Side-chain swaps in an antibody against the RimO TRAM domain

The target is the TRAM domain of the ribosomal protein uS12 methylthiotransferase RimO from Prochlorococcus marinus: QALIGQTVDVLIEREDLATGELIGRSARFAPEVDGEVRLRPSQVLFNDLHGKIVPALITGSELYDLTGEINH

The starting antibody Fv, numbered sequentially along each chain, is: VH: QVQLVQSGAEVKKPGASVKVSCKASGYNITDYATNWMRQAPGQGLEWMGIILLKRGEITYADKFQGRVTFTLDTSISTAYMELSRLRSDDTAVYYCARLSAFFPENEYWGQGTLVTVSS VL: DVVMTQSPLSLPVTLGQPASISCRSSQSSEDERSDKNLHWYLQKPGQSPQLLIYLVSNRASGVPDRFSGSGSGTDFTLKISRVEAEDVGVYYCMQTLEYPLTFGQGTKLEIK

This is the structural model for those sequences.
């Protein structure tokens, strides 16, 4: 996956309540990046991040979605 | 290797308390949420709540609010669930779990702890 | 609370035949992405539950392609195209839309 190891800007949209993971989308519009980005739990609460664009390191991919963690 | 190992079965009287331990190995328990569930004999799964220390977040299902307490002891990598004022309908297998939606090999459940409440 | 209602609760199936399990939630979200907060678990006899399908339709790693999930809104379905002996157990849907997290009542699949 070409994006693994890169930092991308992610718009935080939702929280997975079972895991504490954050769910978002690439903030830079690109038709080829239509899937979700799922980010490991952060020290910063979802309510403080909801609707904000954060830098995140992409660490993997699965099917149509990317996985990563927020750069602090 | 990630593993969740729970304390052994317990038999309790109504009105007592029980504290179930969940020892995590192979990861830092502060980085992942720990969910607690229970399952009465022959019945379905019931979520009791979640603790995520990294955010200082603890949420209990309303049914258990006031009777359940989740704690972590990070020095021995162990999560605890304590349920007080036990009743006979608290008889169940109690599970701790670290969930993972993308990597089922990264989702881990404890083996379960049977708590029997009988007079 | 979001109530998850499964149907049927008992599902005897002949080996090699298809099976279908329904899960209906008492609430839906106006957000299209929150429809994806539905997951399926299998609890084989004597074991802890294990993730089978996540986010409605994605198979967890190692899950055979005879398992598929679908649905939207309040109605979700798990299908097994050809039941095998190893599929015996209790199937649960679970929602992560809001606290408290809730499971369906379970569907016990048995070989008849």
């Amino acid at each position: 996956q070409a994006l693994i190891g890169q930092t991308v800007d992610v718009l935080i949209e939702r929280e997975d309540l079972a895991t504490g993971e954050l769910i978002g989308r690439s903030a830079r519009f690109a038709p080829e990046v239509d899937g979700e980005v799922r980010l490991r739990p952060s020290q910063v609460l979802f309510n403080d991040l909801h609707g904000k664009i954060v830098p995140a390191l992409i660490t993997g991919s699965e099917l149509y979605d990317l996985t990563g963690e927020i750069n602090h | 290797q990630v593993q969740l190992v729970q304390s052994g079965a317990e038999v309790k009287k109504p009105g007592a308390s029980v504290k179930v331990s969940c020892k995590a190995s192979g990861y830092n328990i502060t980085d992942y949420a720990t969910n607690w569930m229970r399952q009465a004999p022959g019945q379905g799964l019931e979520w009791m709540g979640i603790i995520l220390l990294k955010r200082g977040e603890i949420t209990y299902a309303d049914k258990f609010q006031g009777r359940v307490t989740f704690t972590l002891d990070t020095s021995i990598s162990t999560a605890y669930m304590e349920l007080s004022r036990l009743r006979s309908d608290d008889t169940a297998v109690y599970y701790c779990a670290r969930l993972s939606a993308f990597f089922p090999e990264n989702e881990y459940w404890g083996q379960g702890t049977l708590v029997t409440v009988s007079s | 609370d979001v109530v998850m209602t499964q149907s049927p609760l008992s599902l005897p199936v002949t080996l090699g035949q298809p099976a279908s399990i329904s899960c209906r939630s008492s609430q839906s979200s106006e957000d299209e992405r929150s429809d994806k907060n539905l997951h399926w678990y299998l609890q084989k006899p004597g074991q802890s539950p294990q993730l089978l399908i996540y986010l409605v339709s994605n198979r967890a790693s190692g899950v055979p392609d005879r398992f598929s999930g679908s649905g939207s809104g309040t109605d979700f379905t798990l299908k097994i195209s050809r039941v095998e002996a190893e599929d015996v157990g209790v199937y649960y849907c679970m929602q992560t839309l809001e606290y408290p997290l809730t499971f369906g009542q379970g569907t016990k699949l048995e070989i008849k």

Every structure and binding outcome here is a prediction from a modelled interface, not a measurement.

Round 1 combines heavy Tyr32Ala, heavy Asn35Met and light Asp31Glu. The starting design has no reliable pose, so the old contacts are unknown. The variant ranks lower, and the start remains the baseline. Its pose is also uncertain, leaving the result unexplained.

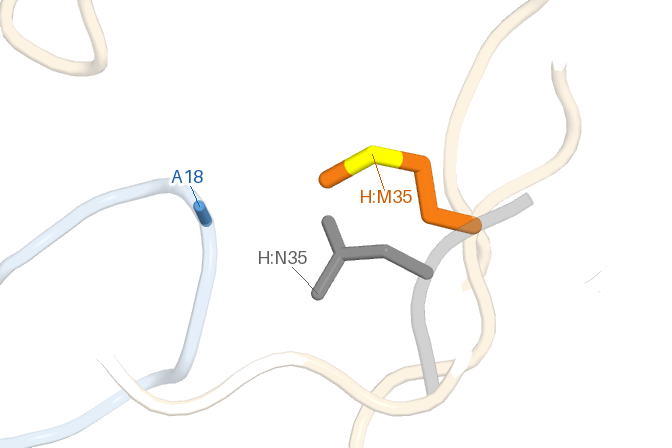
Heavy Asn35Met near target Ala18, with the old side chain gray, the new one orange and the target blue. In every panel, a dashed line is a polar contact in that particular model; only those that persist from model to model count as bonds in the text.

Round 2 makes heavy Leu52His and heavy Asn106Asp, again from unknown contacts. The predicted gain is large, and this becomes the baseline. Heavy His52 only grazes target Gly20, while heavy Asp106 forms a salt bridge with target Arg40, despite lying near the negative target Glu21. The bridge is a plausible cause, but neither swap is tested alone.

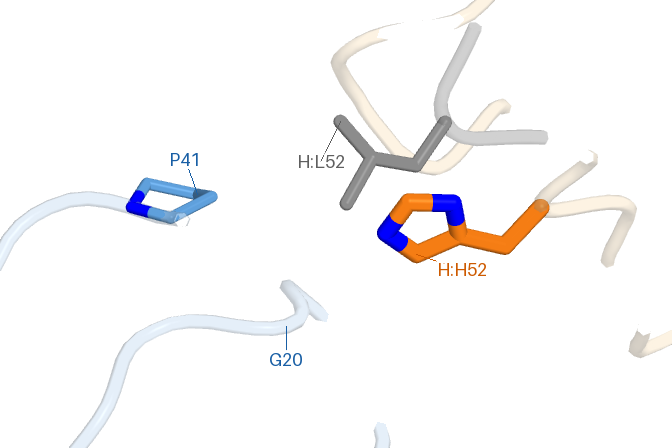
Heavy Leu52His with target Gly20 and Pro41.

Round 3 tries light Arg33Phe, Lys36Phe and Tyr99Glu. Light Arg33 rests against target Arg14 and light Lys36 lies near target Arg38, both like-charge pairings. Light Tyr99 covers target Leu17 and hydrogen-bonds to its backbone. The variant comes out behind in the prediction. Neither phenylalanine finds steady contact and the glutamate hardly reaches Leu17, so lost packing may outweigh any relief from repulsion.

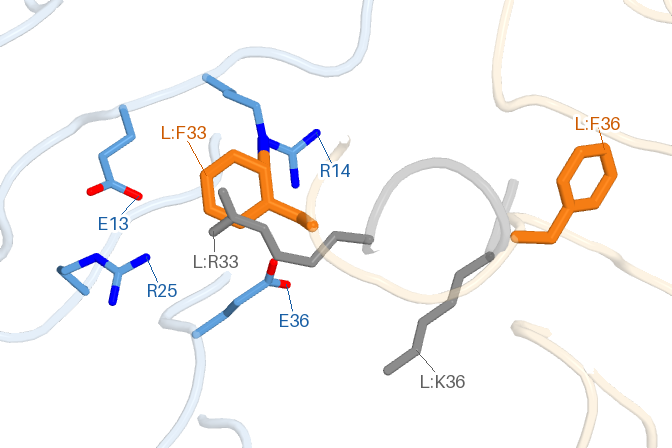
Light Arg33Phe and Lys36Phe with target Glu13, Arg14, Arg25 and Glu36.

Round 4 makes one swap, light Asn37Phe, where the asparagine just brushes target Asp16. It is predicted to be advantageous and joins the baseline. The ring lies across target Arg14, Glu15, Asp16 and Ile23, and heavy-chain contacts with target Gln43 and Leu45 appear. Even charged residues offer carbon surface, which a broad ring probably covers better than a small amide.

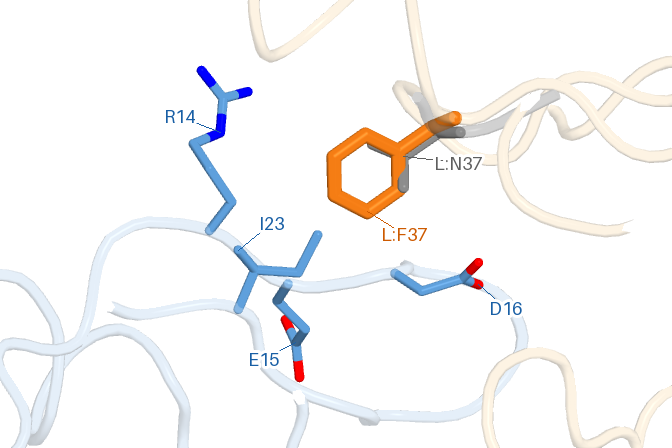
Light Asn37Phe with target Arg14, Glu15, Asp16 and Ile23, the old binder overlaid on the new pose.

Round 5 brings heavy Ser100His, heavy Asp106Gln and light Asn58Tyr. The serine hydrogen-bonds to target Glu21, the aspartate pairs with target Arg40, and the asparagine skims target Arg38. The predicted loss is large. Histidine keeps the hydrogen bond and tyrosine reaches target Leu63 and Asp65, but glutamine holds no steady contact. The missing salt bridge is one suspect, alongside contacts lost at target Pro41 and Gln43.

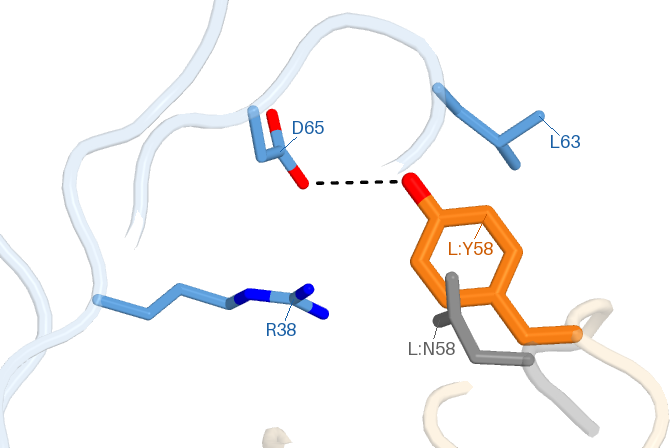
Light Asn58Tyr with target Arg38, Leu63 and Asp65.

Round 6 pairs heavy Phe103Tyr with light Phe37Asn. The heavy ring sits against target Glu21, Leu39, Arg40 and Thr67, and the light ring covers the patch from round 4. The variant ranks far lower and cannot be placed reliably. Undoing round 4 probably contributes, so the cost of the added hydroxyl is unknown.

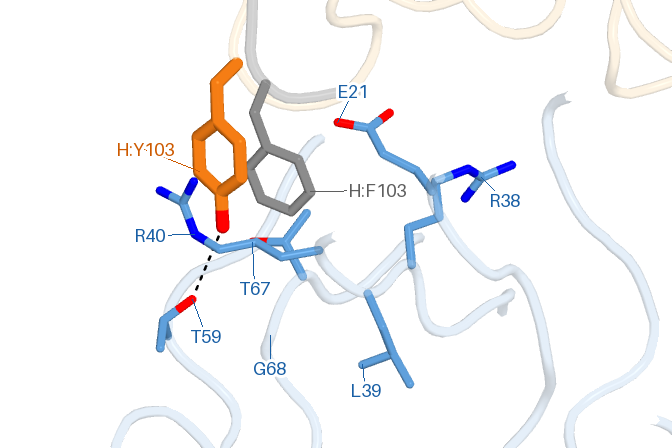
Heavy Phe103Tyr amid target residues including Glu21, Leu39, Arg40 and Thr67.

Round 7 tests heavy Leu99Phe, light Asn58Leu and light Tyr99Asn. The leucine lightly touches target Ala18 and Thr19, the asparagine skims target Arg38, and the tyrosine leans on target Leu17. The predicted effect is strongly negative. With no dependable pose, crowding at heavy 99 and lost packing at light 99 are only guesses.

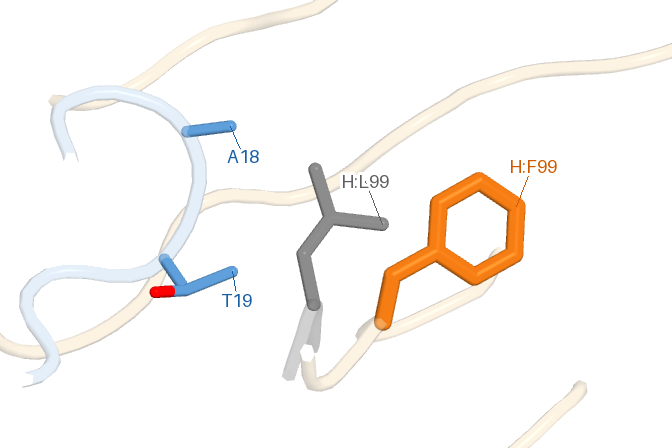
Heavy Leu99Phe with target Ala18 and Thr19.

Round 8 combines heavy Arg55Ala and heavy Leu99Ile. The arginine forms a salt bridge with target Glu15 and lies along target Gln43 and Leu45, while the leucine makes only glancing contact. The pair falls far behind in the prediction. Isoleucine meets target Thr19, but alanine keeps just a faint touch on Leu45. Losing the arginine's charge and reach likely matters, though isoleucine may also fit poorly.

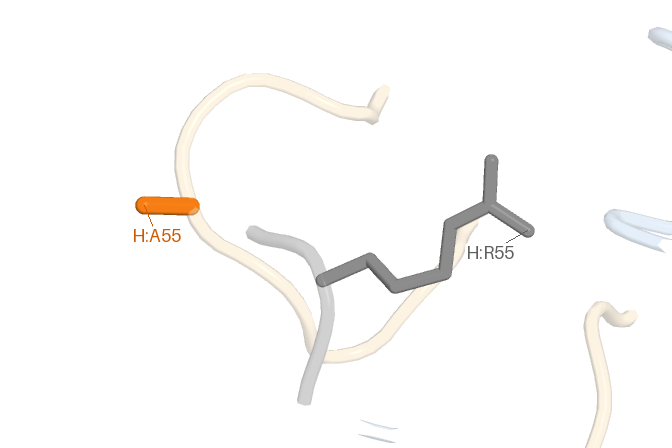
Heavy Arg55Ala, the old binder overlaid on the new pose, with no target residue near enough to draw.

Round 9 puts heavy Ile50Trp together with heavy Leu99Ile. Heavy Ile50 presses against target Ala18, which heavy Leu99 also grazes. The result is a large predicted loss, with no trustworthy pose. Tryptophan may be too bulky, but Leu99Ile, shared with round 8, could also be responsible.

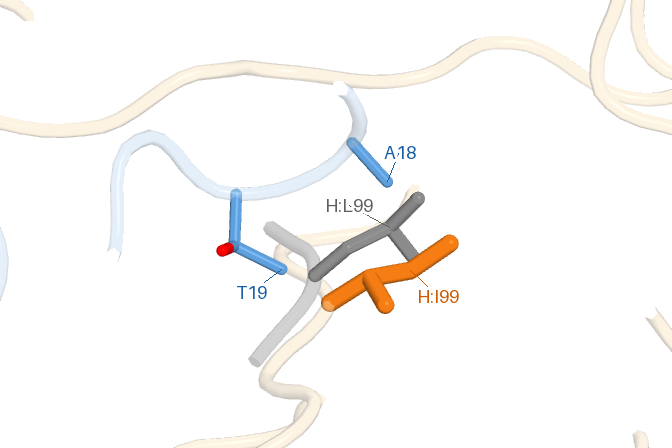
Heavy Leu99Ile with target Ala18 and Thr19.

Round 10 makes heavy Phe102His alone. This CDR-H3 residue nestles among target Glu21, Leu22, Ile23 and Arg38, and its backbone hydrogen-bonds to Glu21. The swap is predicted to be severely damaging, and the pose becomes uncertain. A smaller, more polar ring probably suits this partly hydrophobic patch poorly.

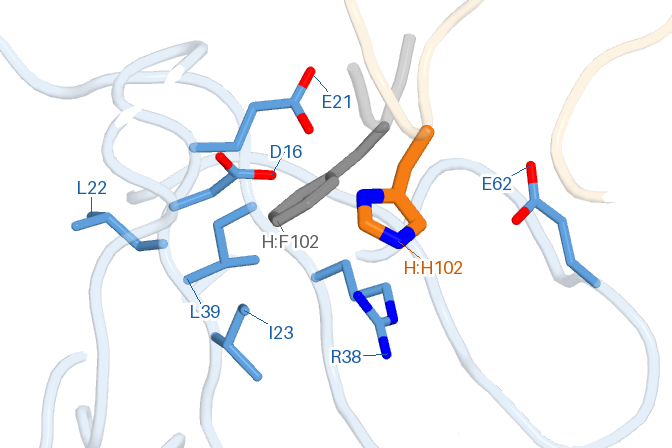
Heavy Phe102His amid target residues including Glu21, Leu22, Ile23 and Arg38.

Round 11 tries heavy Phe102Gln at the same patch, plus light Tyr99Thr and Leu101Gln. Both old light residues contact target Leu17, and the leucine also meets target Ala18. The variant ranks far lower. Heavy Gln102 keeps the backbone bond but loses target Leu22, and light Thr99 scarcely reaches Leu17. Light Gln101 retains its packing and adds a bond to Leu17's backbone, which apparently cannot compensate for removing the rings.

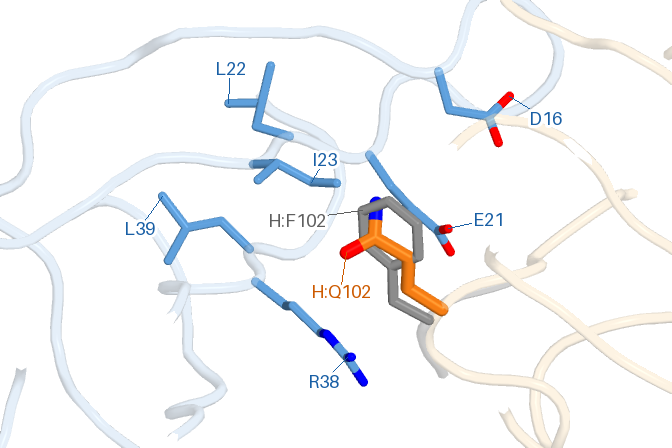
Heavy Phe102Gln amid target residues including Glu21, Leu22, Ile23 and Arg38.

Round 12 makes light Leu101Val, shortening a side chain that rests on target Leu17 and Ala18. It is predicted to be tolerated, ranking about level, and the baseline stays. Valine only brushes Ala18, and heavy Glu105 loses its salt bridge to target Arg40, suggesting some slack in both places.

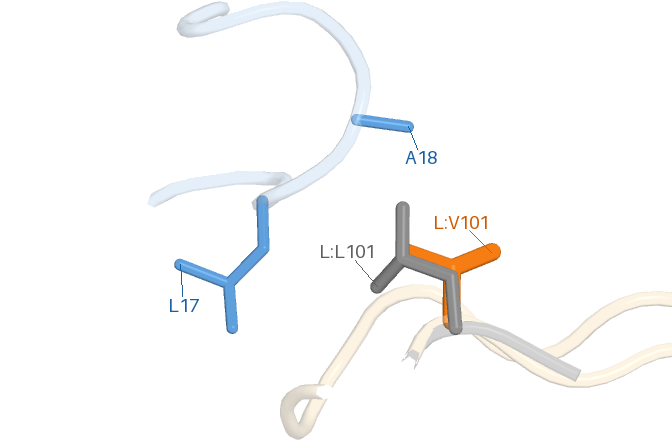
Light Leu101Val with target Leu17 and Ala18.

Round 13 tests light Phe37Tyr, adding a hydroxyl to the ring over target Arg14, Glu15, Asp16 and Ile23. The predicted effect is negative. Tyrosine merely skims Arg14 and Asp16, and the heavy-chain contacts gained in round 4 disappear. The hydroxyl may lack room, shifting the pose.

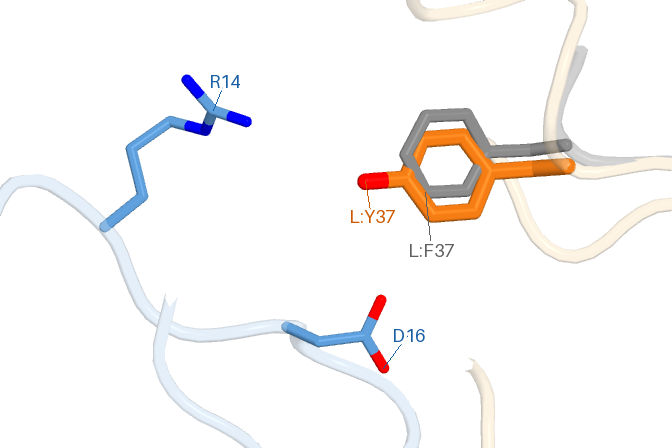
Light Phe37Tyr with target Arg14 and Asp16, the old binder overlaid on the new pose.

Round 14 combines heavy Arg55Gln and heavy Phe103Ile. The arginine engages target Glu15, Gln43 and Leu45, and the ring contacts target Glu21, Leu39, Arg40 and Thr67. The variant comes out far behind in the prediction, without a reliable pose. Losing the charge, the ring or both could explain it.

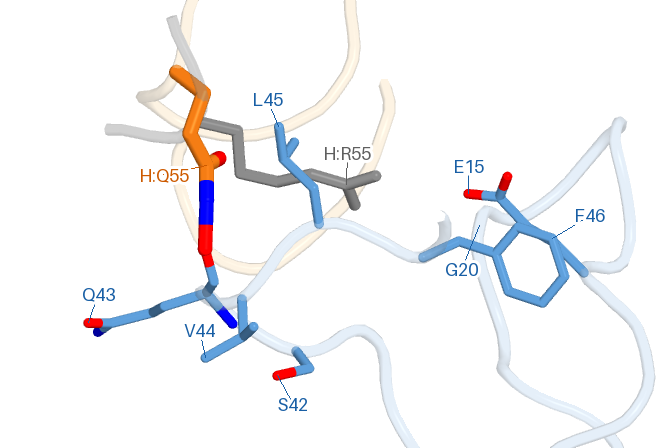
Heavy Arg55Gln amid target residues including Glu15, Gln43 and Leu45.

Round 15 makes heavy Ser100Ala, light Leu97Gln and light Leu101Ile. The serine hydrogen-bonds to target Glu21, light Leu97 grazes target Leu17, and light Leu101 rests on target Leu17 and Ala18. The variant ranks higher, and all three swaps enter the baseline. Alanine gives up its predecessor's hydrogen bond, but the backbone of heavy Phe103 now bonds to Glu21. Isoleucine preserves the packing, while glutamine lightly touches target Arg14 and Leu17. The new backbone bond may help, though no single swap can take credit.

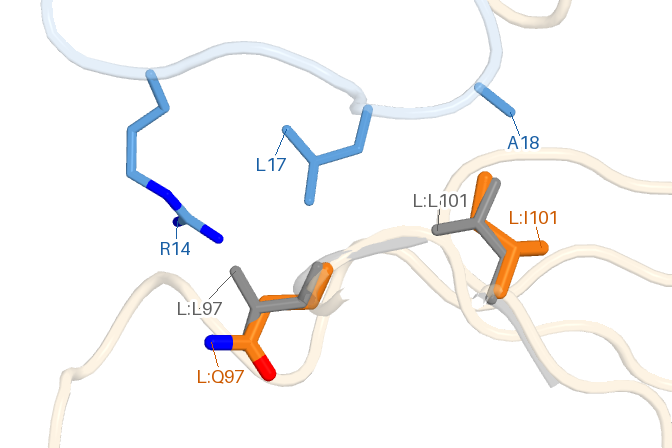
Light Leu101Ile and Leu97Gln with target Arg14, Leu17 and Ala18.

Round 16 reverses a charge with heavy Asp31Arg, where the aspartate hydrogen-bonds to target Gln43. The predicted effect is neutral, and the baseline keeps aspartate. Arginine lies against Gln43 instead, and this uncharged partner seems to accept either contact.

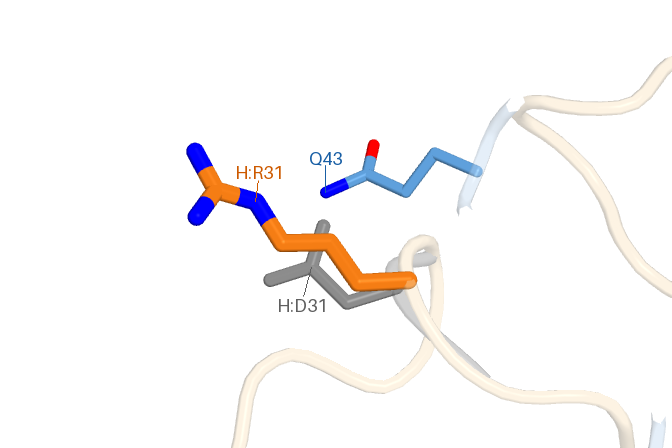
Heavy Asp31Arg with target Gln43.

The best design comes from round 15 and ranks far above the start. It carries heavy Leu52His, Ser100Ala and Asn106Asp, with light Asn37Phe, Leu97Gln and Leu101Ile: VH: QVQLVQSGAEVKKPGASVKVSCKASGYNITDYATNWMRQAPGQGLEWMGIIHLKRGEITYADKFQGRVTFTLDTSISTAYMELSRLRSDDTAVYYCARLAAFFPEDEYWGQGTLVTVSS VL: DVVMTQSPLSLPVTLGQPASISCRSSQSSEDERSDKFLHWYLQKPGQSPQLLIYLVSNRASGVPDRFSGSGSGTDFTLKISRVEAEDVGVYYCMQTQEYPITFGQGTKLEIK

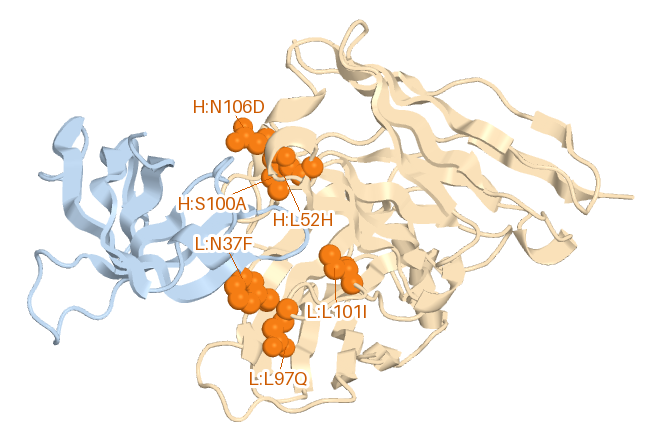
The final complex, with the target pale blue, the binder pale orange and side chains that differ from the start as orange spheres.

Against this target, the predictions favor hydrophobic rings flanked by complementary charges. The clearest evidence, from single swaps, supports phenylalanine at heavy 102, against target residues 21 to 23 and Arg38, and at light 37, over target residues 14 to 16 and Ile23. More polar replacements are best avoided at both, even tyrosine at light 37.

Combined swaps give less certain support for heavy Phe103, for light Tyr99 on target Leu17, and for two salt bridges: heavy Arg55 to target Glu15 and heavy Asp106 to target Arg40. They also favor a small residue at heavy 100, with the neighboring backbone bonding to target Glu21, and caution against extra bulk at heavy 50 and 99, near target Ala18. The predictions leave more freedom at light 101, which accepts leucine, valine or isoleucine, and at heavy 31, which takes either aspartate or arginine.